How does a small protein grip a surface where charged side chains, exposed backbone and greasy patches lie side by side? Polar groups give up water when covered and need partners in return, while nonpolar ones need a close fit. A DUF1851 domain-containing protein poses this problem to our 66-residue minibinder.

The target: MKLSREAAEYIEDFGAPQLHVAFAKEEMHQLAGKFPEELIAFMSAFGRAVFQDGQIQICHPDDQNSVLTLIFGGDETFSHQNCHAYAYSAFGEIFCWHRDYGLTIVDIIAGSVTCRLLTKNLSRDANTDRTFITPFGTDADFYDVNDKPLFKRAVKKLGSLQIGECYGFVPALALGGSPELQYLKRLRSPEHFAIVAQTNDFNLVDVEGYGVSKVVRKIG

The starting binder: MKEKIKKIVETSSPSEILDKVLKLMGKEAKPEEAKSILVELIGEEGYFYVYRKSNRAARLFMADFI

In silico complex, binder last:
Amino acid sequence: MKLSREAAEYIEDFGAPQLHVAFAKEEMHQLAGKFPEELIAFMSAFGRAVFQDGQIQICHPDDQNSVLTLIFGGDETFSHQNCHAYAYSAFGEIFCWHRDYGLTIVDIIAGSVTCRLLTKNLSRDANTDRTFITPFGTDADFYDVNDKPLFKRAVKKLGSLQIGECYGFVPALALGGSPELQYLKRLRSPEHFAIVAQTNDFNLVDVEGYGVSKVVRKIG
Amino acid sequence: MKEKIKKIVETSSPSEILDKVLKLMGKEAKPEEAKSILVELIGEEGYFYVYRKSNRAARLFMADFI
């Protein structure tokens, strides 16, 4: 197993996964052609894996195909055939790899799709393949109604996430729910993500400057 | 600009440096310029360390220059 420098540094800083289950042979074969070699190496090393008590989980792209189908619809640029999930965060950021445009982040709560190469009119090159690890880290938290971080409190109250789980608000925020610990549940990620995705419109978002973003267009 | 960035480097924790530098440079911030200045001040390994300790927004903004 050969991890990229950046993936190895992530493991050094945040630890090996607490839980992991190797992909089945058939699932391993399905990774080819969907992801760059360094990402396949990372996914193959651990399979479905829980890092940082569930802040980040590696998933199989098949795990999120129905969610991505709902979100992308008939979009001209994004589809489940050219943009594949490889990981997700505890509260519903789905980290994907687009065949042509690389790292694509789908935030189901915010209703946003971020795809830097597309919105900046940049070409993919070898350095781009290393960006798959960039969204991993401690600041993948969600903030409650008082702007206080929720993840650690969720772990304490509900327990660490198991493989395939997420934290989600019931009812969904778009349906009038509140971002408070008392309404947070441990849920199955594909099912919950699908419910939340159906309550939101999704927009392609460009980061114009540091901390400055704008909606480019609707997805779909 | 370099003198203010040098002060940020000297007075800030590694996790804060890139965020403060990018905010100082403002809406005209360019990732390649930010990296160039930081590499000049603290070397390439120093830059990589600061990058990996930075918040996710800063890391995503710099993603093509790691």
């Amino acid at each position: 197993m050969k991890l990229s420098r950046e993936a190895a540094e992530y493991i050094e800083d945040f630890g090996a996964p607490q839980l992991h289950v190797a992909f089945a042979k058939e699932e391993m074969h399905q990774l080819a052609g969907k992801f760059p070699e360094e990402l396949i190496a990372f996914m193959s090393a651990f399979g479905r894996a829980v890092f940082q008590d569930g802040q980040i989980q590696i998933c199989h792209p098949d795990d999120q195909n129905s969610v991505l189908t709902l979100i992308f619809g008939g979009d001209e640029t994004f589809s489940h055939q050219n943009c594949h999930a490889y990981a997700y965060s505890a509260f519903g950021e789905i980290f994907c790899w687009h065949r042509d445009y690389g790292l694509t982040i789908v935030d189901i709560i915010a209703g946003s799709v971020t795809c830097r190469l597309l919105t900046k009119n940049l070409s993919r090159d070898a350095n781009t393949d290393r960006t798959f690890i960039t969204p991993f880290g401690t600041d993948a938290d969600f903030y409650d109604v008082n702007d206080k971080p929720l993840f650690k409190r969720a772990v304490k109250k509900l327990g660490s996430l198991q493989i395939g789980e997420c934290y989600g608000f019931v009812p969904a925020l778009a349906l009038g729910g509140s971002p408070e610990l008392q309404y947070l549940k441990r849920l199955r990620s594909p099912e919950h993500f699908a419910i939340v995705a159906q309550t939101n419109d999704f927009n392609l978002v460009d980061v114009e400057g540091y901390g400055v973003s704008k909606v480019v267009r609707k997805i779909g | 600009m370099k003198e203010k960035i040098k002060k940020i480097v000297e007075t800030s924790s590694p996790s804060e440096i890139l965020d403060k530098v990018l905010k100082l440079m403002g809406k005209e911030a360019k990732p390649e310029e930010a990296k160039s200045i930081l590499v000049e001040l603290i070397g390439e390994e120093g830059y990589f360390y600061v990058y990996r300790k930075s918040n996710r927004a800063a890391r995503l903004f710099m993603a093509d220059f790691i």

Every structure and every shift in binding here comes from computation, not measurement. Each mutant carries swaps in the binder and is compared with the parent, the best design so far.

Is R56→I/R59→L affinity-enhancing, affinity-reducing or affinity-neutral? Strongly affinity-reducing, by prediction. In the parent's fifth helix, R56 forms a salt bridge with target E93 and hydrogen-bonds to the target backbone at P135, while R59 bonds to that backbone at T134 and F136. Hydrocarbon side chains can do neither, which may be why the mutant finds no reliable placement.

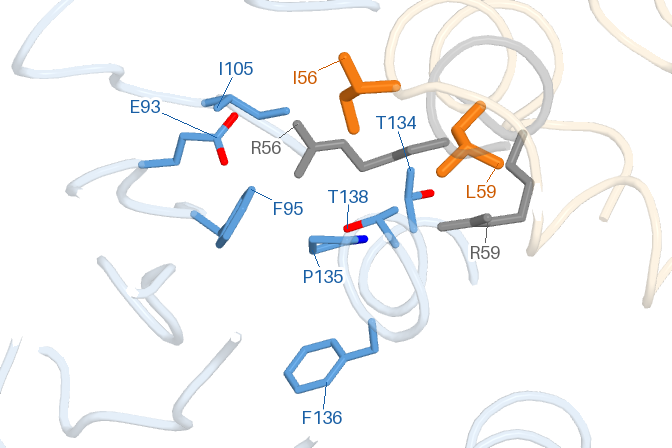
R56→I/R59→L near target E93, T134, P135 and F136, with old side chains gray, new ones orange and target residues blue. Dashes in these pictures mark polar contacts in a single prediction; only those that persist from model to model count as bonds in the text.

Would dropping F48→Y/Y49→E/A63→I from the panel mean missing a better binder? Yes, it is predicted to bind better, and it becomes the parent. In helix 4, Y48 still rests against target R5 and adds a hydrogen bond to target E9. The larger loop residue I63 reaches target R116 as well as T131, while position 49 makes no lasting contact either way. These gains apparently outweigh losses that include binder D64's salt bridge to target R116.

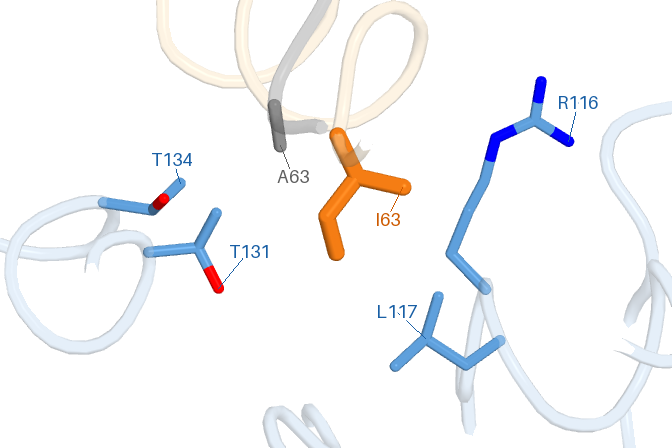
A63→I beside target R116, L117 and T131.

Does K6→E/D64→P sacrifice binding strength? No, predicted strength improves, and both swaps carry forward. Position 6, in helix 1, stays out of the interface. Loop residue P64 keeps the contact with target L122, adds target L117, and hydrogen-bonds through its backbone to target N127. A nonpolar ring plausibly suits those leucines better than a carboxylate.

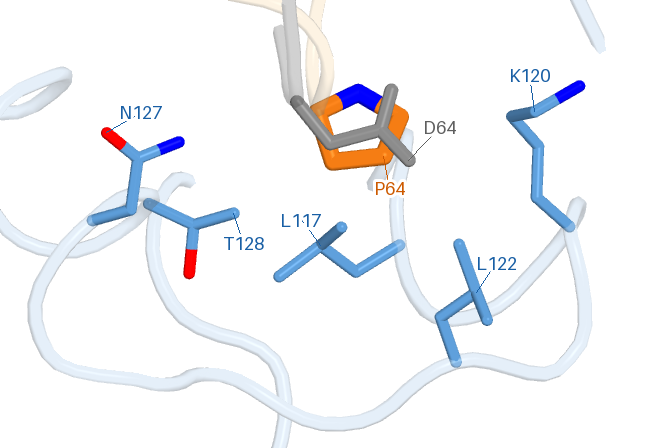
D64→P beside target L117, L122 and N127.

Does E45→Y/R56→L/R59→S render the binder less effective? Yes, far less in the prediction, which yields no dependable complex. The swaps remove salt bridges to target R5 and E93, along with the arginine that reaches the backbone of target T134. Serine can hydrogen-bond but is probably too short to substitute.

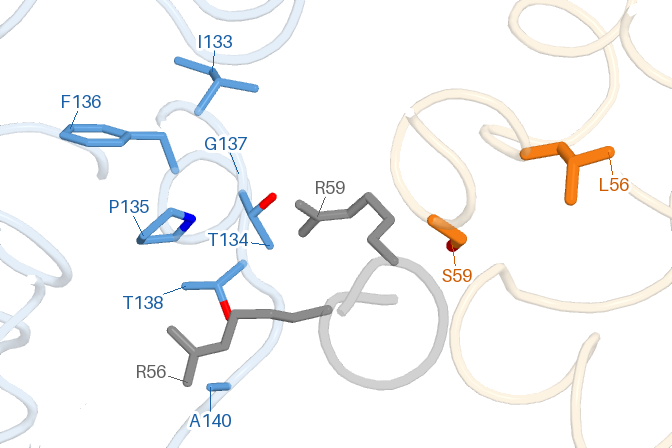
R56→L/R59→S overlaid on the parent's pose, near target T134, P135 and F136.

How would you categorise R52→A/R56→K? As sharply reducing predicted affinity. A52 gives up salt bridges to target E9 and D13, and binder Y48 loses its hydrogen bond. K56 still pairs with target E93 but leaves target F95 and T134 for T138. Keeping that one charge is evidently not enough here.

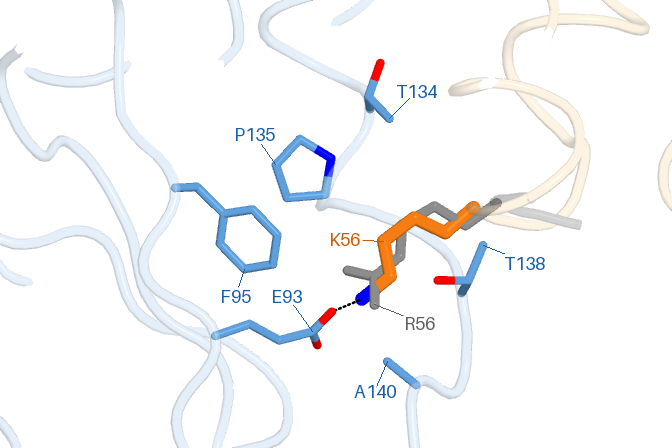
R56→K among target E93, F95, T134 and T138.

Suppose we drop D19→T/A57→M: do we miss a better binder? No, modelled binding declines. T19, in helix 2, still touches target Y210 but lacks aspartate's hydrogen bond to it. M57 adds packing against the same ring, seemingly too little to compensate.

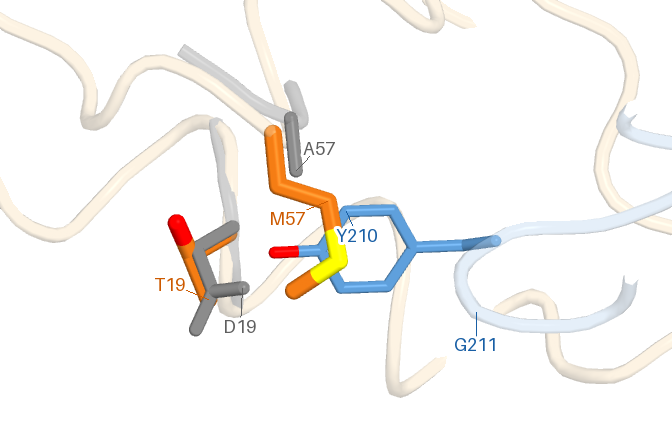
D19→T/A57→M beside target Y210 and G211.

Is binding strength sacrificed by Y48→F/I63→A/P64→D? Yes, the predicted loss is large. These swaps restore three starting residues. F48 lacks the hydroxyl that bonds to target E9, A63 lets go of target R116 and L117, and D64 leaves the target's leucine pair. D64 gains a salt bridge to target R116, but that appears a poor trade.

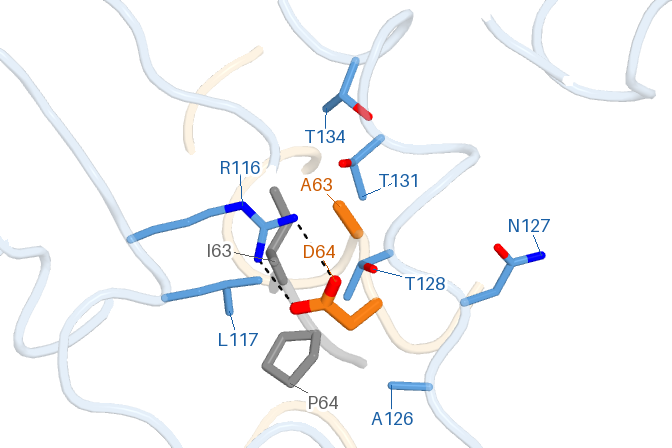
I63→A/P64→D near target R116, L117, N127 and T131.

Does K27→I/Y48→R make the binder less effective? Yes, it is computed to be much less so, with no settled binding position. Loop residue K27 only grazes target G209, so suspicion falls on position 48, where a ring lying against target R5 gives way to a charge that could repel it.

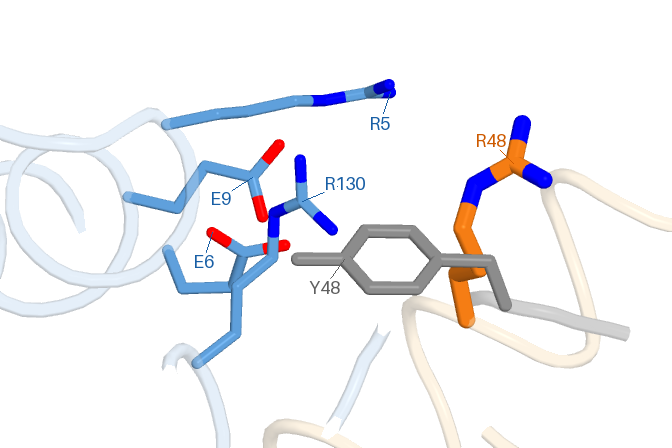
Y48→R near target R5, E6 and E9.

Does Y48→F/R52→F enhance affinity, reduce it or leave it alone? It greatly reduces predicted affinity. F52 finds new packing on target Y10, F14 and I133, but the salt bridges to target E9 and D13 disappear, as does the hydrogen bond from binder position 48. Covering acidic groups without offering polar partners may be the cost.

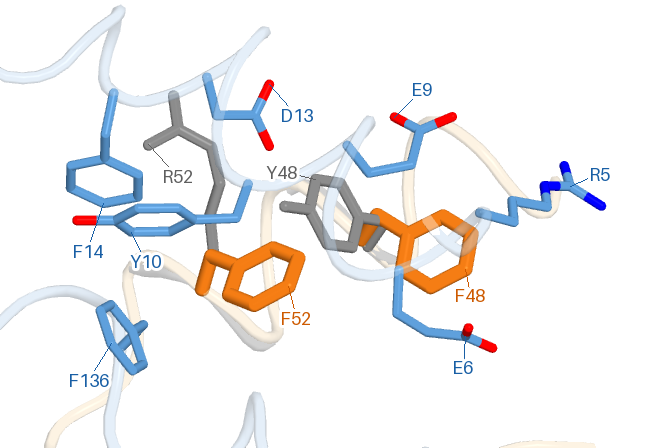
Y48→F/R52→F near target E9, Y10, D13 and F14, with the parent overlaid on the new pose.

Would we overlook a better binder by discarding L22→V/I66→F? No, binding is expected to weaken. V22 still meets target Y210, and the terminal F66 meets target N127, R130 and T131 just as isoleucine does. The contacts do not explain this decline.

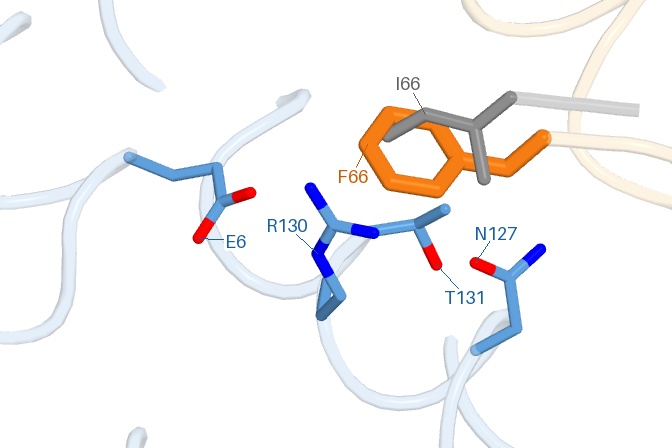
I66→F beside target N127, R130 and T131.

Does E45→L/F61→T give up binding strength? Yes, a great deal by prediction, and no convincing arrangement emerges. Leucine cannot replace E45's salt bridge to target R5. In helix 5, F61 lies against target R116, V207, G209 and Y210, a span that threonine is probably too small to cover.

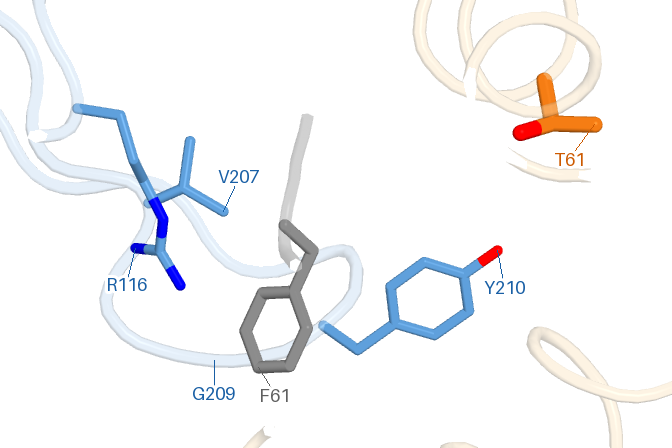
F61→T overlaid on the parent's pose, near target R116, V207 and Y210.

Is the binder less effective with R59→T/I66→L? Yes, far less in the model, which cannot place it with confidence. Leucine reshapes the side chain lying on target N127, R130 and T131, but keeps it nonpolar. The likelier cause is threonine falling short of the backbone of target T134.

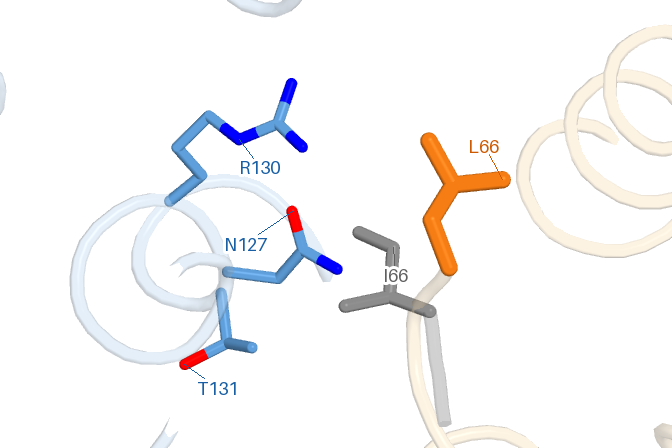
I66→L beside target N127, R130 and T131.

Where does Y48→D/P64→Y belong: enhancing, reducing or neutral? It reduces computed affinity. D48 pairs with target R5, but binder E45 loses its own bridge there, and tyrosine's bond to target E9 goes. Y64 sits on target T114 and R116 instead of the leucines. The new contacts seem not to repay the old.

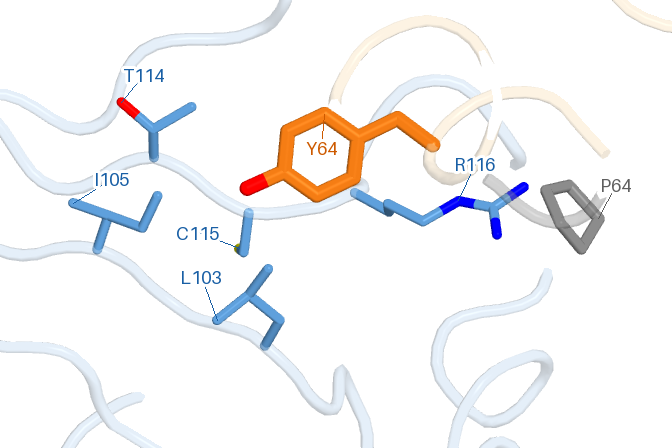
P64→Y near target T114 and R116, with the parent overlaid on the new pose.

If K23→R/F61→R leaves the panel, does a better binder go with it? No, predicted binding falls. R23 leans on target Y210 as lysine does. R61 keeps its backbone hydrogen bond to target R116, but loses target V207 and Y210 and brings a positive charge close to that arginine, probably an unfavorable pairing.

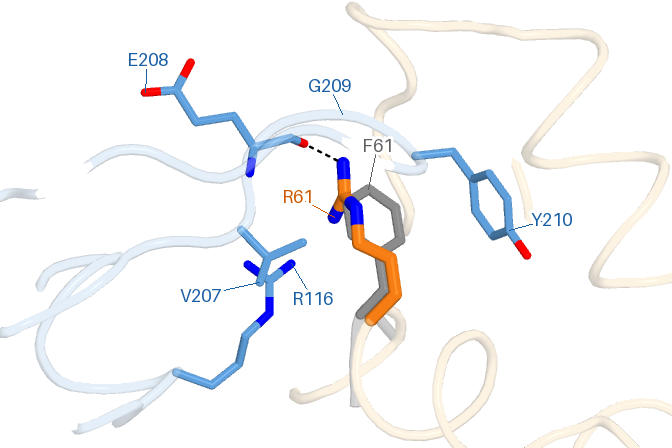
F61→R among target R116, V207, G209 and Y210.

Does Y51→R/R56→E cost binding strength? Yes, heavily in the prediction, leaving no trustworthy pose. Y51 merely brushes target T131 and T134, whereas R56 pairs with target E93. Glutamate there would presumably turn attraction into repulsion.

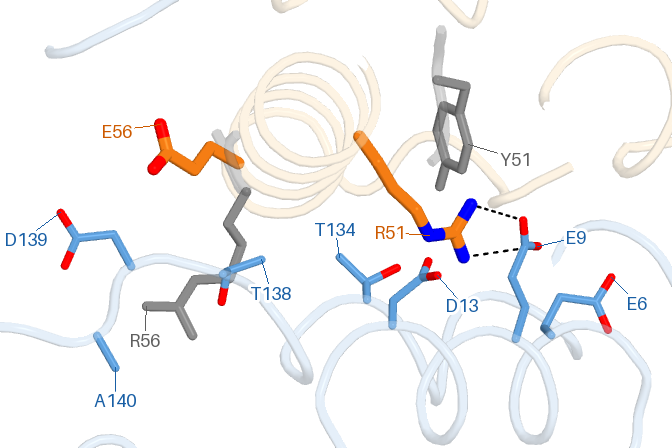
Y51→R/R56→E near target E9, T134, T138 and D139.

Does L22→S/F61→A leave the binder less effective? Yes, modelled binding is much weaker. S22 hardly reaches target Y210, and binder D19 loses its hydrogen bond to that ring. A61 retains the backbone bond to target R116 but none of phenylalanine's packing, suggesting that this patch needs nonpolar bulk.

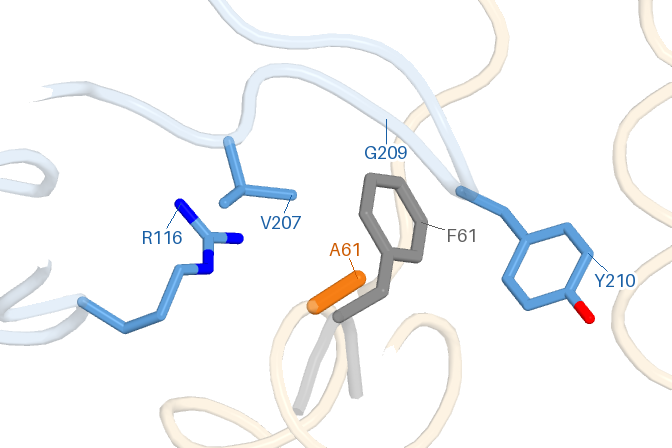
F61→A beside target R116, V207 and Y210.

Which category fits R52→M/A57→M? Affinity-enhancing, as predicted, so this becomes the parent. M52 exchanges two salt bridges for packing on target E6, E9 and I133, while binder K53 takes over target D13 and binder Y48 redirects its hydrogen bond to target E6. Those replacement partners may explain why methionine fares differently from alanine and phenylalanine, though the accompanying swaps differ too. M57 covers target Y210, as it also does in the weaker mutant with D19→T, so its own share is uncertain.

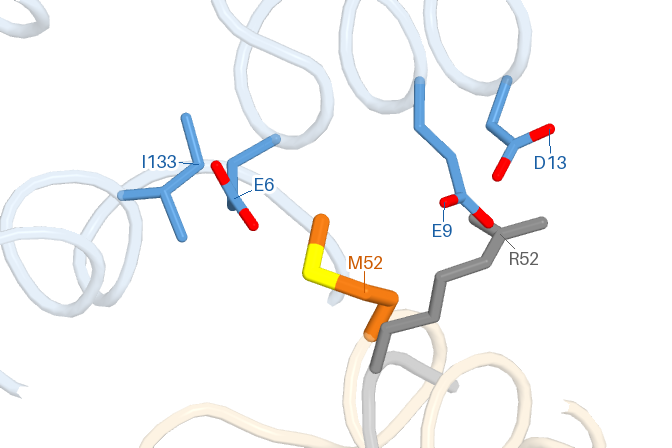
R52→M among target E6, E9, D13 and I133.

Would setting aside K53→A/R59→Y mean missing a better binder? No, predicted binding drops steeply, and the complex becomes uncertain. Alanine removes the bridge to target D13. Tyrosine's single hydroxyl is unlikely to match R59, which now bonds to the target backbone at I133, T134 and F136.

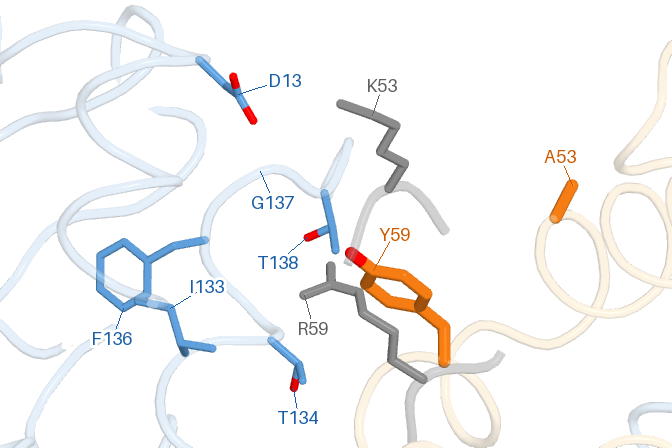
K53→A/R59→Y near target D13, I133, T134 and F136.

The best design overall therefore carries K6→E/F48→Y/Y49→E/R52→M/A57→M/A63→I/D64→P. It is predicted to bind far better than the start, with a confidently modelled interface.

Its sequence: MKEKIEKIVETSSPSEILDKVLKLMGKEAKPEEAKSILVELIGEEGYYEVYMKSNRMARLFMIPFI

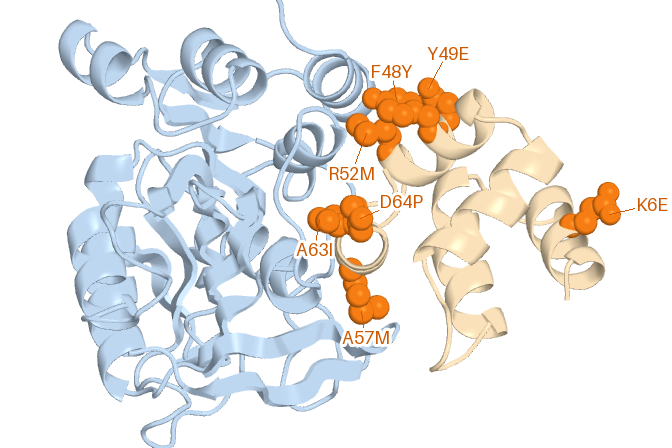
The final complex, with the target pale blue, the binder pale orange and side chains that differ from the start as orange spheres.

So what does this target want? Since swaps never come singly, each preference is an inference. The predictions favor arginines at binder positions 56 and 59, the first for target E93 and D139, the second for exposed backbone. Around target Y210 they favor an aromatic F61, a nonpolar L22 and a hydrogen-bonding D19 on the binder.

Along binder helix 4, they favor E45 opposite target R5, Y48 with both ring and hydroxyl, and a flexible M52 while K53 serves target D13. In the binder's tail, nonpolar I63 and P64 suit target L117 and L122. The predictions argue against replacing either key arginine, shrinking or charging position 61, charging position 48, and covering the target's acids without giving them partners.